# Tuning a helical minibinder against a flagellar operon protein

The surface covered by this minibinder was a patch of short strands, loops and a little helix on a flagellar operon protein from Eubacteriales. A strand near the target's C-terminus offered exposed backbone and hydrophobic side chains. More nonpolar surface lay beside it, with charged residues around the rim.

Target sequence: MQFADVLQKEADKAQSVQFSKHAVQRVRERGIEMTDGLLKDLNQAVSKAREKGARDVVIIGESGAFIVNVPHNVVVTTMSGTEMRENIFTNIDSAVLM

The starting design, 87 residues long, met this patch with its second and third helices.

Starting binder sequence: SLFEFRFDRLTEVIERLRAISREDRAAFRRELARAREVIRGIQRGIDEGRYSRREMFRLLFLAFMAKRIIGARLDAYEEEDRRRRAQ

Predicted complex (target, then binder):
């Protein structure tokens, strides 16, 4: 593996939002299709949240709702409309509507 | 209040989106544009700290409902267009 290939993989990883083990499980359970378009939109939403100084943000899109820890660049979980109605996340400090 | 205004406008959008005939794509696209305008106003209020936490989550729930309705209808139109091209 060439040095340039290693750098590109690390750059891609550092730029893209990561998913926690719990979030990966919820994505599978909810049947959310993680297309390149959805990932691009998520990364743009996280960037907006970071510009606002948010730490823990809920991002609302057509495919689902995502809870993101901005400093760590990690999707912590996803949730359904029912879960959103019934859950109040005490540590969420902002929201982005994709 | 600003919350009540946005809540009512988004509720109305949801009701209209549900009522528009699938065949009337022009009406749906007009209502889609209105929905986006309401959602942009809600986003501005969130960014400016204009809502309490409970108000924000109530608006987020309605916005999620609206986005799901819009997404489902757009997916249906895409499937119809795909089938039509395959004939």
């Amino acid at each position: 593996m060439q040095f340039a290939d290693v750098l590109q993989k690390e750059a891609d990883k550092a730029q893209s939002v990561q998913f926690s083990k719990h979030a990966v499980q919820r994505v599978r359970e909810r049947g959310i299709e993680m297309t390149d378009g959805l990932l691009k939109d998520l990364n743009q939403a996280v960037s907006k949240a970071r510009e606002k100084g948010a730490r823990d943000v809920v991002i609302i899109g057509e495919s689902g709702a995502f809870i993101v820890n901005v400093p760590h660049n990690v999707v912590v979980t996803t949730m359904s409309g029912t879960e959103m109605r019934e859950n109040i996340f005490t540590n969420i400090d902002s929201a982005v509507l994709m | 209040s600003l919350f009540e205004f946005r809540f009512d406008r988004l509720t109305e959008v949801i009701e209209r989106l549900r009522a528009i005939s699938r065949e009337d794509r022009a009406a749906f696209r007009r209502e889609l544009a209105r929905a986006r305008e309401v959602i942009r106003g809600i986003q501005r209020g969130i960014d400016e700290g204009r809502y309490s936490r409970r108000e924000m989550f109530r608006l987020l729930f309605l916005a999620f409902m609206a986005k799901r309705i819009i997404g489902a209808r757009l997916d249906a139109y895409e499937e119809e267009d795909r089938r039509r091209r395959a004939q």

Each mutant was made from the best design so far and compared with it. All structures and binding outcomes described here came from computation, not from measurement.

## Mutant 1: Q to I at position 43

Changing Q to I at position 43, in the binder's second helix, sent computed binding sharply down. Q43 had hydrogen-bonded to the backbone of target residues A95 and L97, on the C-terminal strand. Isoleucine has no polar group to do that job, which may explain why the mutant could not be placed reliably on the target. The starting design was kept.

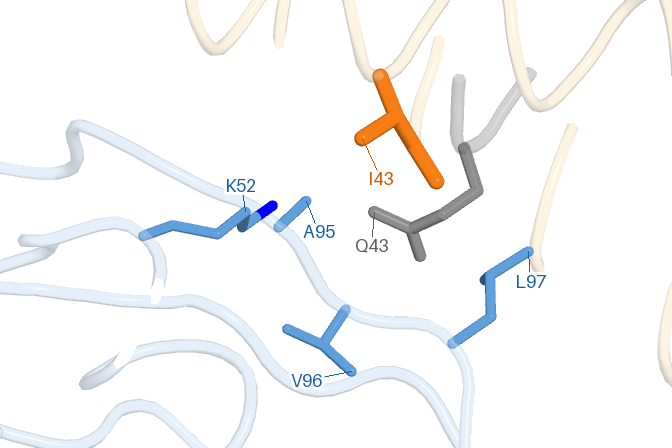
Q to I at position 43, with the old side chain in gray, the new one in orange and target residues K52, A95, V96 and L97 in blue. The close-ups each come from a single predicted structure, whose polar contacts are dashed; some don't hold up in repeat predictions, and the text doesn't count them.

## Mutant 2: K to I at position 67

The mutation K to I at position 67, in the third helix, gave a far poorer predicted binder. K67 had lain against target residues I60, G61, E62 and L97 and hydrogen-bonded to the backbone of M98. A short, branched isoleucine might not span that stretch, although the modelled complex was too uncertain to show this. Lysine stayed.

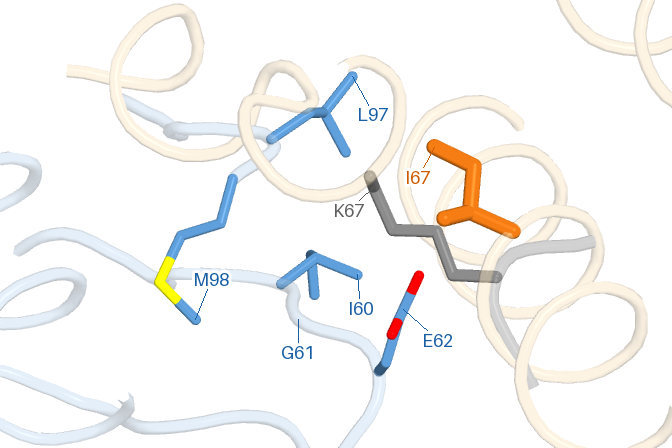
K to I at position 67, with the mutant overlaid on the earlier design's pose beside target residues I60, G61, E62, L97 and M98.

## Mutant 3: I to L at position 39

Computed binding went up with I to L at position 39, in the second helix. Both side chains rested against the target's L97, while the binder's L60 lost its contact with that residue. Leucine branches farther from the backbone and generally suits a helix better, so fit or helix stability may have improved, but the contacts alone did not explain the gain. This mutant became the best design so far.

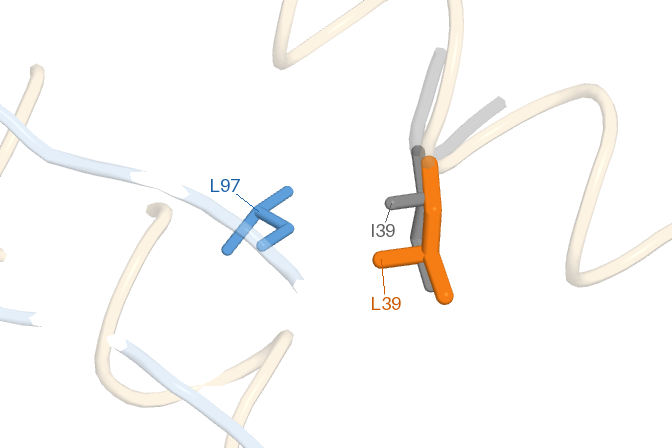
I to L at position 39, next to target residue L97.

## Mutant 4: R to I at position 68

With R to I at position 68, the design was a poorer predicted binder. From the third helix, R68 had reached a target loop and hydrogen-bonded to the backbone of S63. Isoleucine made no consistent contact with the target, suggesting that the position needed length and a polar tip. Arginine was retained.

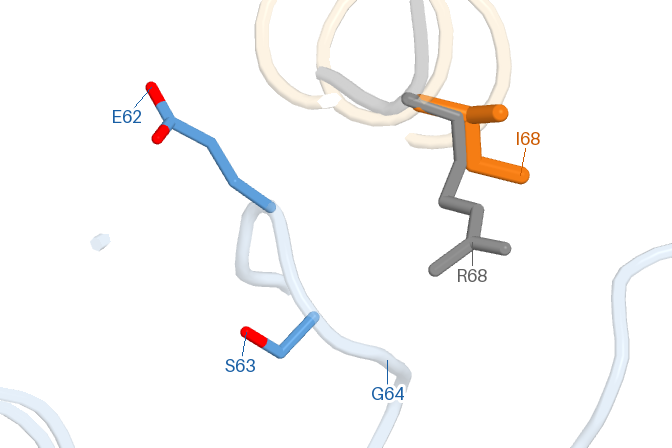
R to I at position 68, near target residues E62, S63 and G64.

## Mutant 5: Q to L at position 43

Mutating Q to L at position 43 brought computed binding far down. Leucine is close to glutamine in size but cannot hydrogen-bond to the backbone of the target's A95 and L97, and no dependable bound arrangement emerged. Because leucine is comfortable in helices, the missing amide seemed a likelier cause here and in mutant 1 than side-chain branching. Q43 remained.

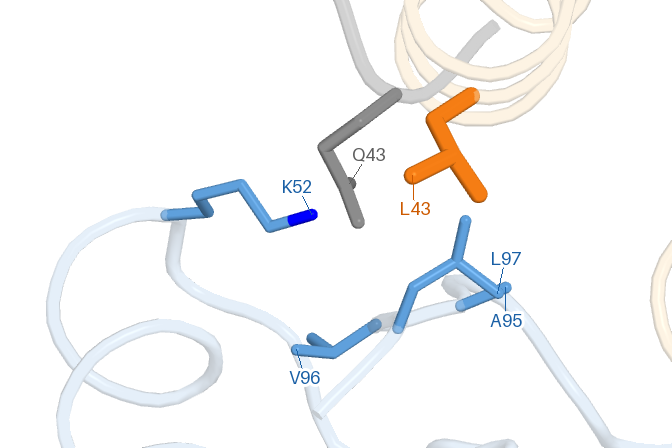
Q to L at position 43, with target residues K52, A95, V96 and L97.

## Mutant 6: L to F at position 60

A far poorer predicted binder came from L to F at position 60, in the third helix. L60 had sat against the target's A95, whereas the mutant's position on the target was uncertain. Both side chains are hydrophobic, so the trouble was plausibly a rigid ring too bulky for the space. The mutation was dropped.

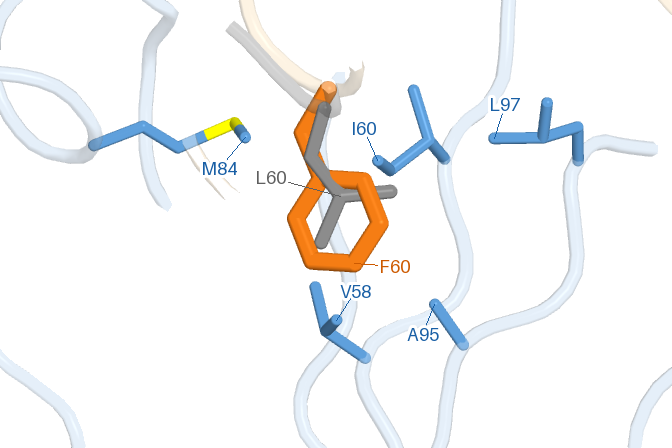
L to F at position 60, among target residues V58, I60, M84, A95 and L97.

## Mutant 7: F to Y at position 64

The change of F to Y at position 64, in the third helix, made a better predicted binder. F64 had nestled among target residues I60, G64, A65, G81 and M84. Tyrosine kept most of that packing and added a hydrogen bond to the backbone of G81. Glycine leaves its backbone accessible, and a hydroxyl able to reach it probably accounted for the gain.

Elsewhere, binder R36 formed a salt bridge with target E62, binder F57 met target F89, and binder L60 met target I60. The binder's R53 lost a backbone hydrogen bond to F89, and its F61 lost contact with G81. Y64 was carried forward with L39.

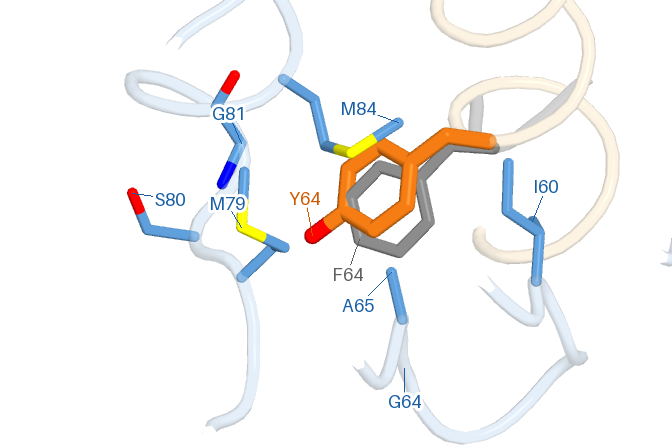
F to Y at position 64, surrounded by target residues I60, G64, A65, M79, S80, G81 and M84.

## Mutant 8: D to A at position 47

Computed binding went down steeply after D to A at position 47, in the second helix. D47 had leaned against the target's K52 and formed a salt bridge with it. Alanine offers neither the charge nor the reach, and the mutant had no trustworthy placement on the target. The charge pair appeared to help anchor this helix, and D47 was kept.

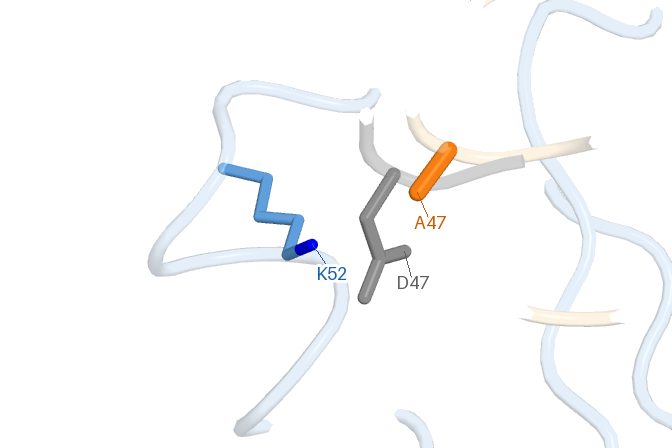
D to A at position 47, beside target residue K52.

## Mutant 9: Q to L at position 43

Made this time with Y64 present, Q to L at position 43 again produced a far poorer predicted binder. Glutamine's hydrogen bonds to the backbone of target A95 and L97 were no longer possible, and the complex was poorly defined. The gain on the third helix evidently could not offset this loss on the second, so the best design so far stood.

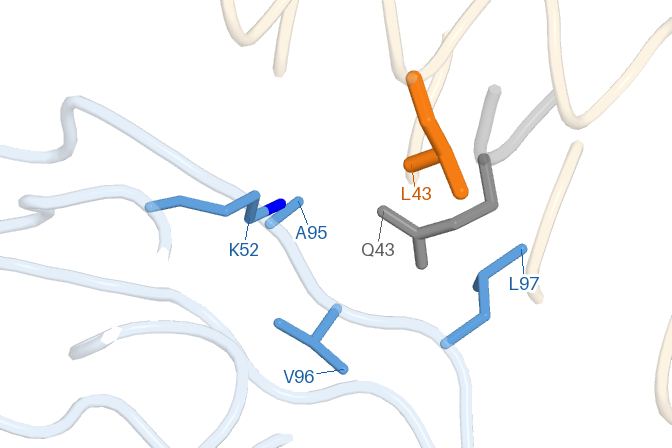
Q to L at position 43, shown against target residues K52, A95, V96 and L97.

## Mutant 10: L to F at position 60

Repeating L to F at position 60 in the Y64 design drove computed binding far down. Here L60 had touched both I60 and A95 of the target, bridging separate strands. Phenylalanine once more left the binding mode unresolved, consistent with a snug site that had little room for a ring. Leucine stayed.

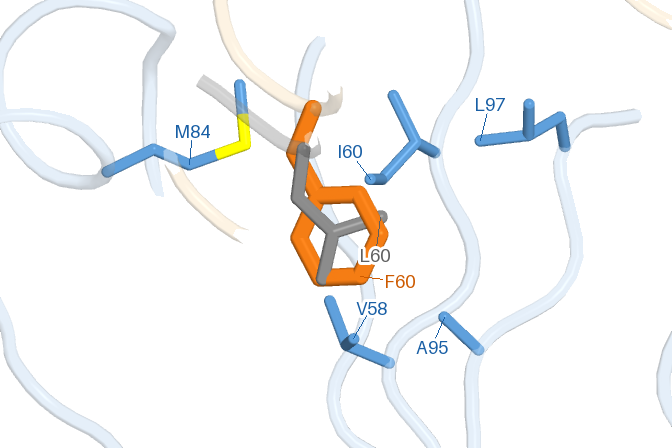
L to F at position 60, with target residues V58, I60, M84, A95 and L97 nearby.

## Mutant 11: Y to M at position 64

The mutant with Y to M at position 64 was a poorer predicted binder. Methionine covered target residues I60, A65, G81 and M84, as tyrosine had, and also touched G64, but the hydrogen bond to the G81 backbone was gone. Since phenylalanine and methionine both packed here and both trailed tyrosine, that bond was the likely difference.

Other shifts may have contributed. Binder R36 lost its salt bridge to target E62, and binder D75 came close to that same negative charge. The binder's F57 left target N87, its F61 traded target M84 for G81, and its K67 gained target L97. Y64 was retained.

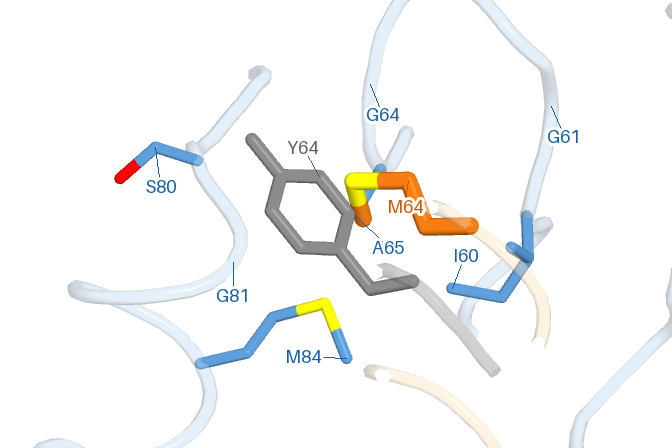
Y to M at position 64, among target residues I60, G61, G64, A65, S80, G81 and M84.

## Mutant 12: A to I at position 63

Going from A to I at position 63, in the third helix, took computed binding a long way down. The methyl group of A63 had been tucked against the target's L97, and with isoleucine no reliable complex was obtained. Where alanine already touches the target, a larger side chain can push the surfaces apart, which may have happened here. Alanine was kept.

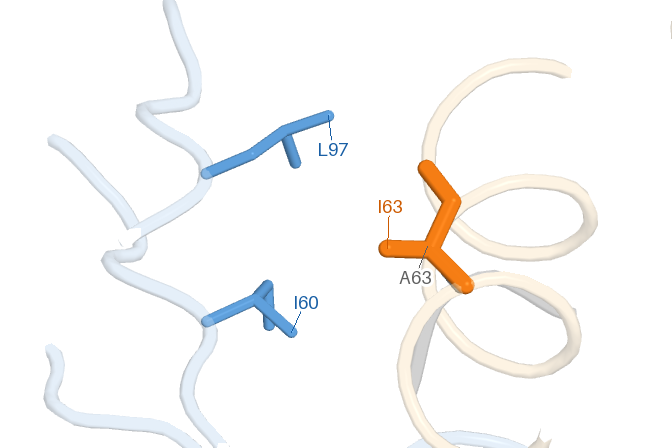
A to I at position 63, next to target residues I60 and L97.

## Mutant 13: L to R at position 74

Computed binding went up on changing L to R at position 74, farther along the third helix. Leucine had only grazed the target's E62, whereas arginine formed a salt bridge with it. The binder's R36 gave up its own bridge to E62, so the acidic loop residue effectively changed partners. A polar side chain probably suited this spot better than a hydrophobic one. R74 joined L39 and Y64 in the best design so far.

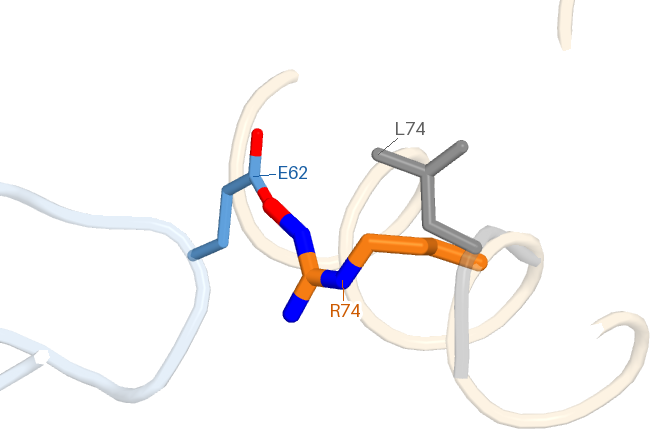
L to R at position 74, beside target residue E62.

## Mutant 14: Q to V at position 43

The mutation Q to V at position 43 yielded a far poorer predicted binder. Valine touched the target's L97 but lacked glutamine's hydrogen bonds to the backbone of A95 and L97.

The surrounding interface rearranged. Binder I46 and D47 picked up target S94, and binder L60 moved from target A95 to V58. Binder I42 lost target L97, while binder R53 lost its backbone hydrogen bond to target I92. The new contacts apparently could not replace the amide's hold on the strand, and Q43 remained.

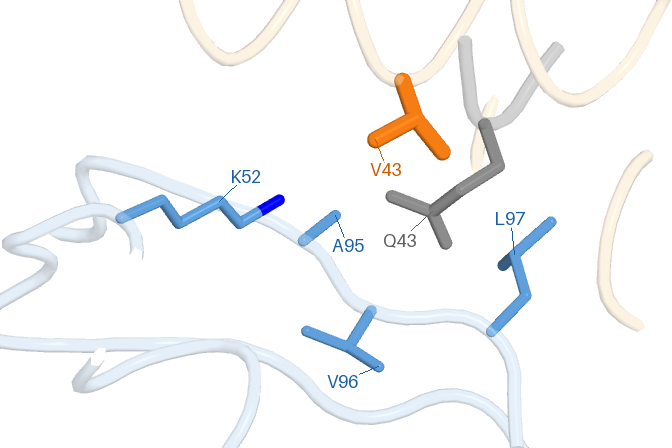
Q to V at position 43, near target residues K52, A95, V96 and L97.

## Mutant 15: R to I at position 68

In the design now carrying Y64 and R74, R to I at position 68 pulled computed binding sharply down. R68 had hydrogen-bonded to the backbone of target E62 and lain against S63, while isoleucine merely brushed E62. New contacts from binder I46 to target A95 and from binder F61 to target G81 did not compensate. Losing the grip on the loop was again the probable cause, though it was unclear why the cost exceeded that in mutant 4. R68 stayed.

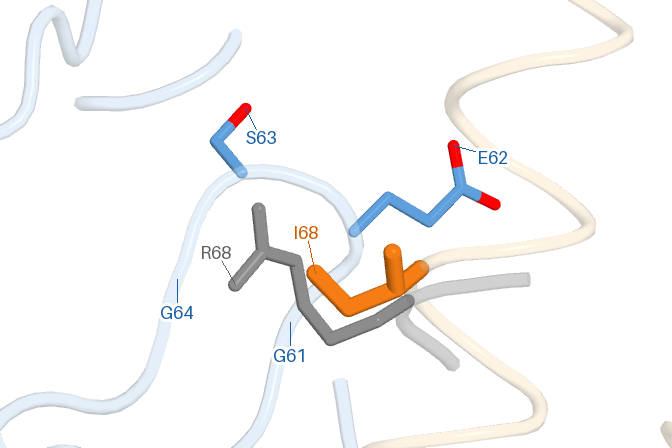
R to I at position 68, alongside target residues G61, E62, S63 and G64.

## Mutant 16: K to F at position 67

Computed binding was about the same after K to F at position 67. Phenylalanine kept lysine's contacts with target I60, G61 and E62, and replaced the hydrogen bond to the M98 backbone with packing against L97 and M98. Binder R36 regained its salt bridge to target E62, and binder R68 lost contact with target S63.

Set beside the isoleucine result, which came from an earlier design, this suggested that reach and surface coverage mattered more here than charge. With no clear gain, K67 was kept.

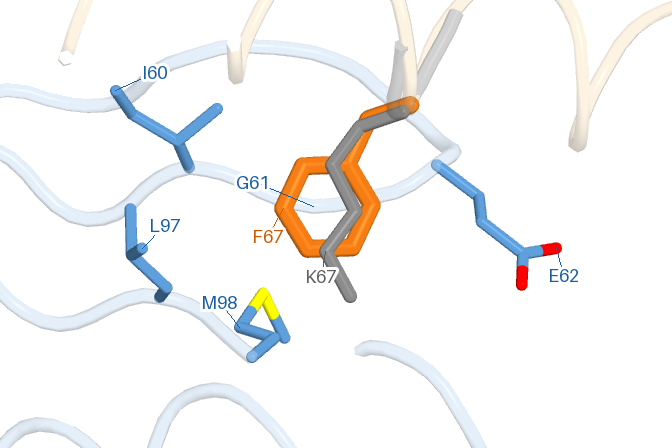
K to F at position 67, with target residues I60, G61, E62, L97 and M98.

## Mutant 17: R to H at position 74

Changing R to H at position 74 left computed binding essentially level. Histidine hydrogen-bonded to the target's E62 where arginine had made a salt bridge. A polar partner for E62 therefore seemed sufficient, even without a full positive charge. R74 was retained.

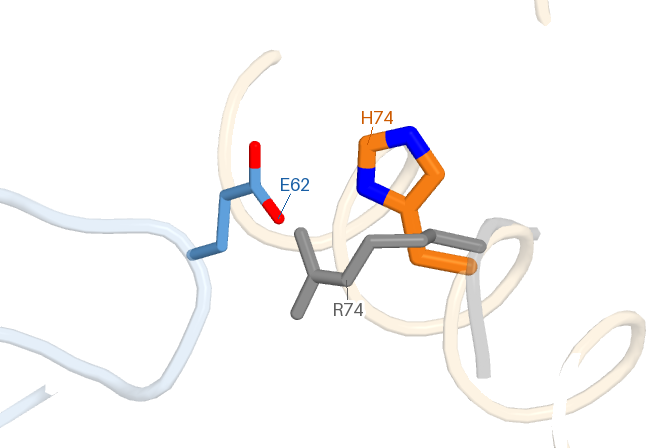
R to H at position 74, next to target residue E62.

## The final design

The best design overall was mutant 13, which combined I to L at position 39, F to Y at position 64 and L to R at position 74. It was a far better predicted binder than the start, and its interface was modelled with confidence.

Final binder sequence: SLFEFRFDRLTEVIERLRAISREDRAAFRRELARAREVLRGIQRGIDEGRYSRREMFRLLFLAYMAKRIIGARRDAYEEEDRRRRAQ

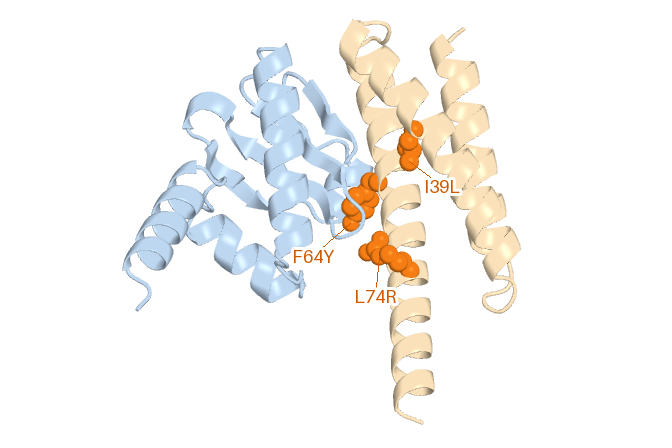
The whole final complex, with the target in pale blue, the binder in pale orange and the side chains that differ from the start as orange spheres.

## What this target wants from a binder

On the binder's second helix, the predictions favored glutamine at position 43, to hydrogen-bond with the backbone of target A95 and L97, and aspartate at position 47, to pair with target K52. Nearby they favored closely fitted hydrophobic residues: leucine at 39 and alanine at 63 against target L97, and leucine at 60 against target I60 and A95.

Farther along the third helix, they favored tyrosine at position 64, which combined packing with a hydrogen bond to the backbone of target G81. Position 67 accepted lysine or phenylalanine, each able to lie across target I60, G61 and E62. The target loop holding E62 and S63 was best served by arginine at binder position 68 and a polar partner, arginine or histidine, at 74.

The predictions argued against aliphatic replacements at binder positions 43, 47 and 68, isoleucine at 67, methionine at 64, and added bulk at 60 or 63. The designs they favored matched the target's exposed backbone and charges with polar groups and did not overfill the hydrophobic spaces between them.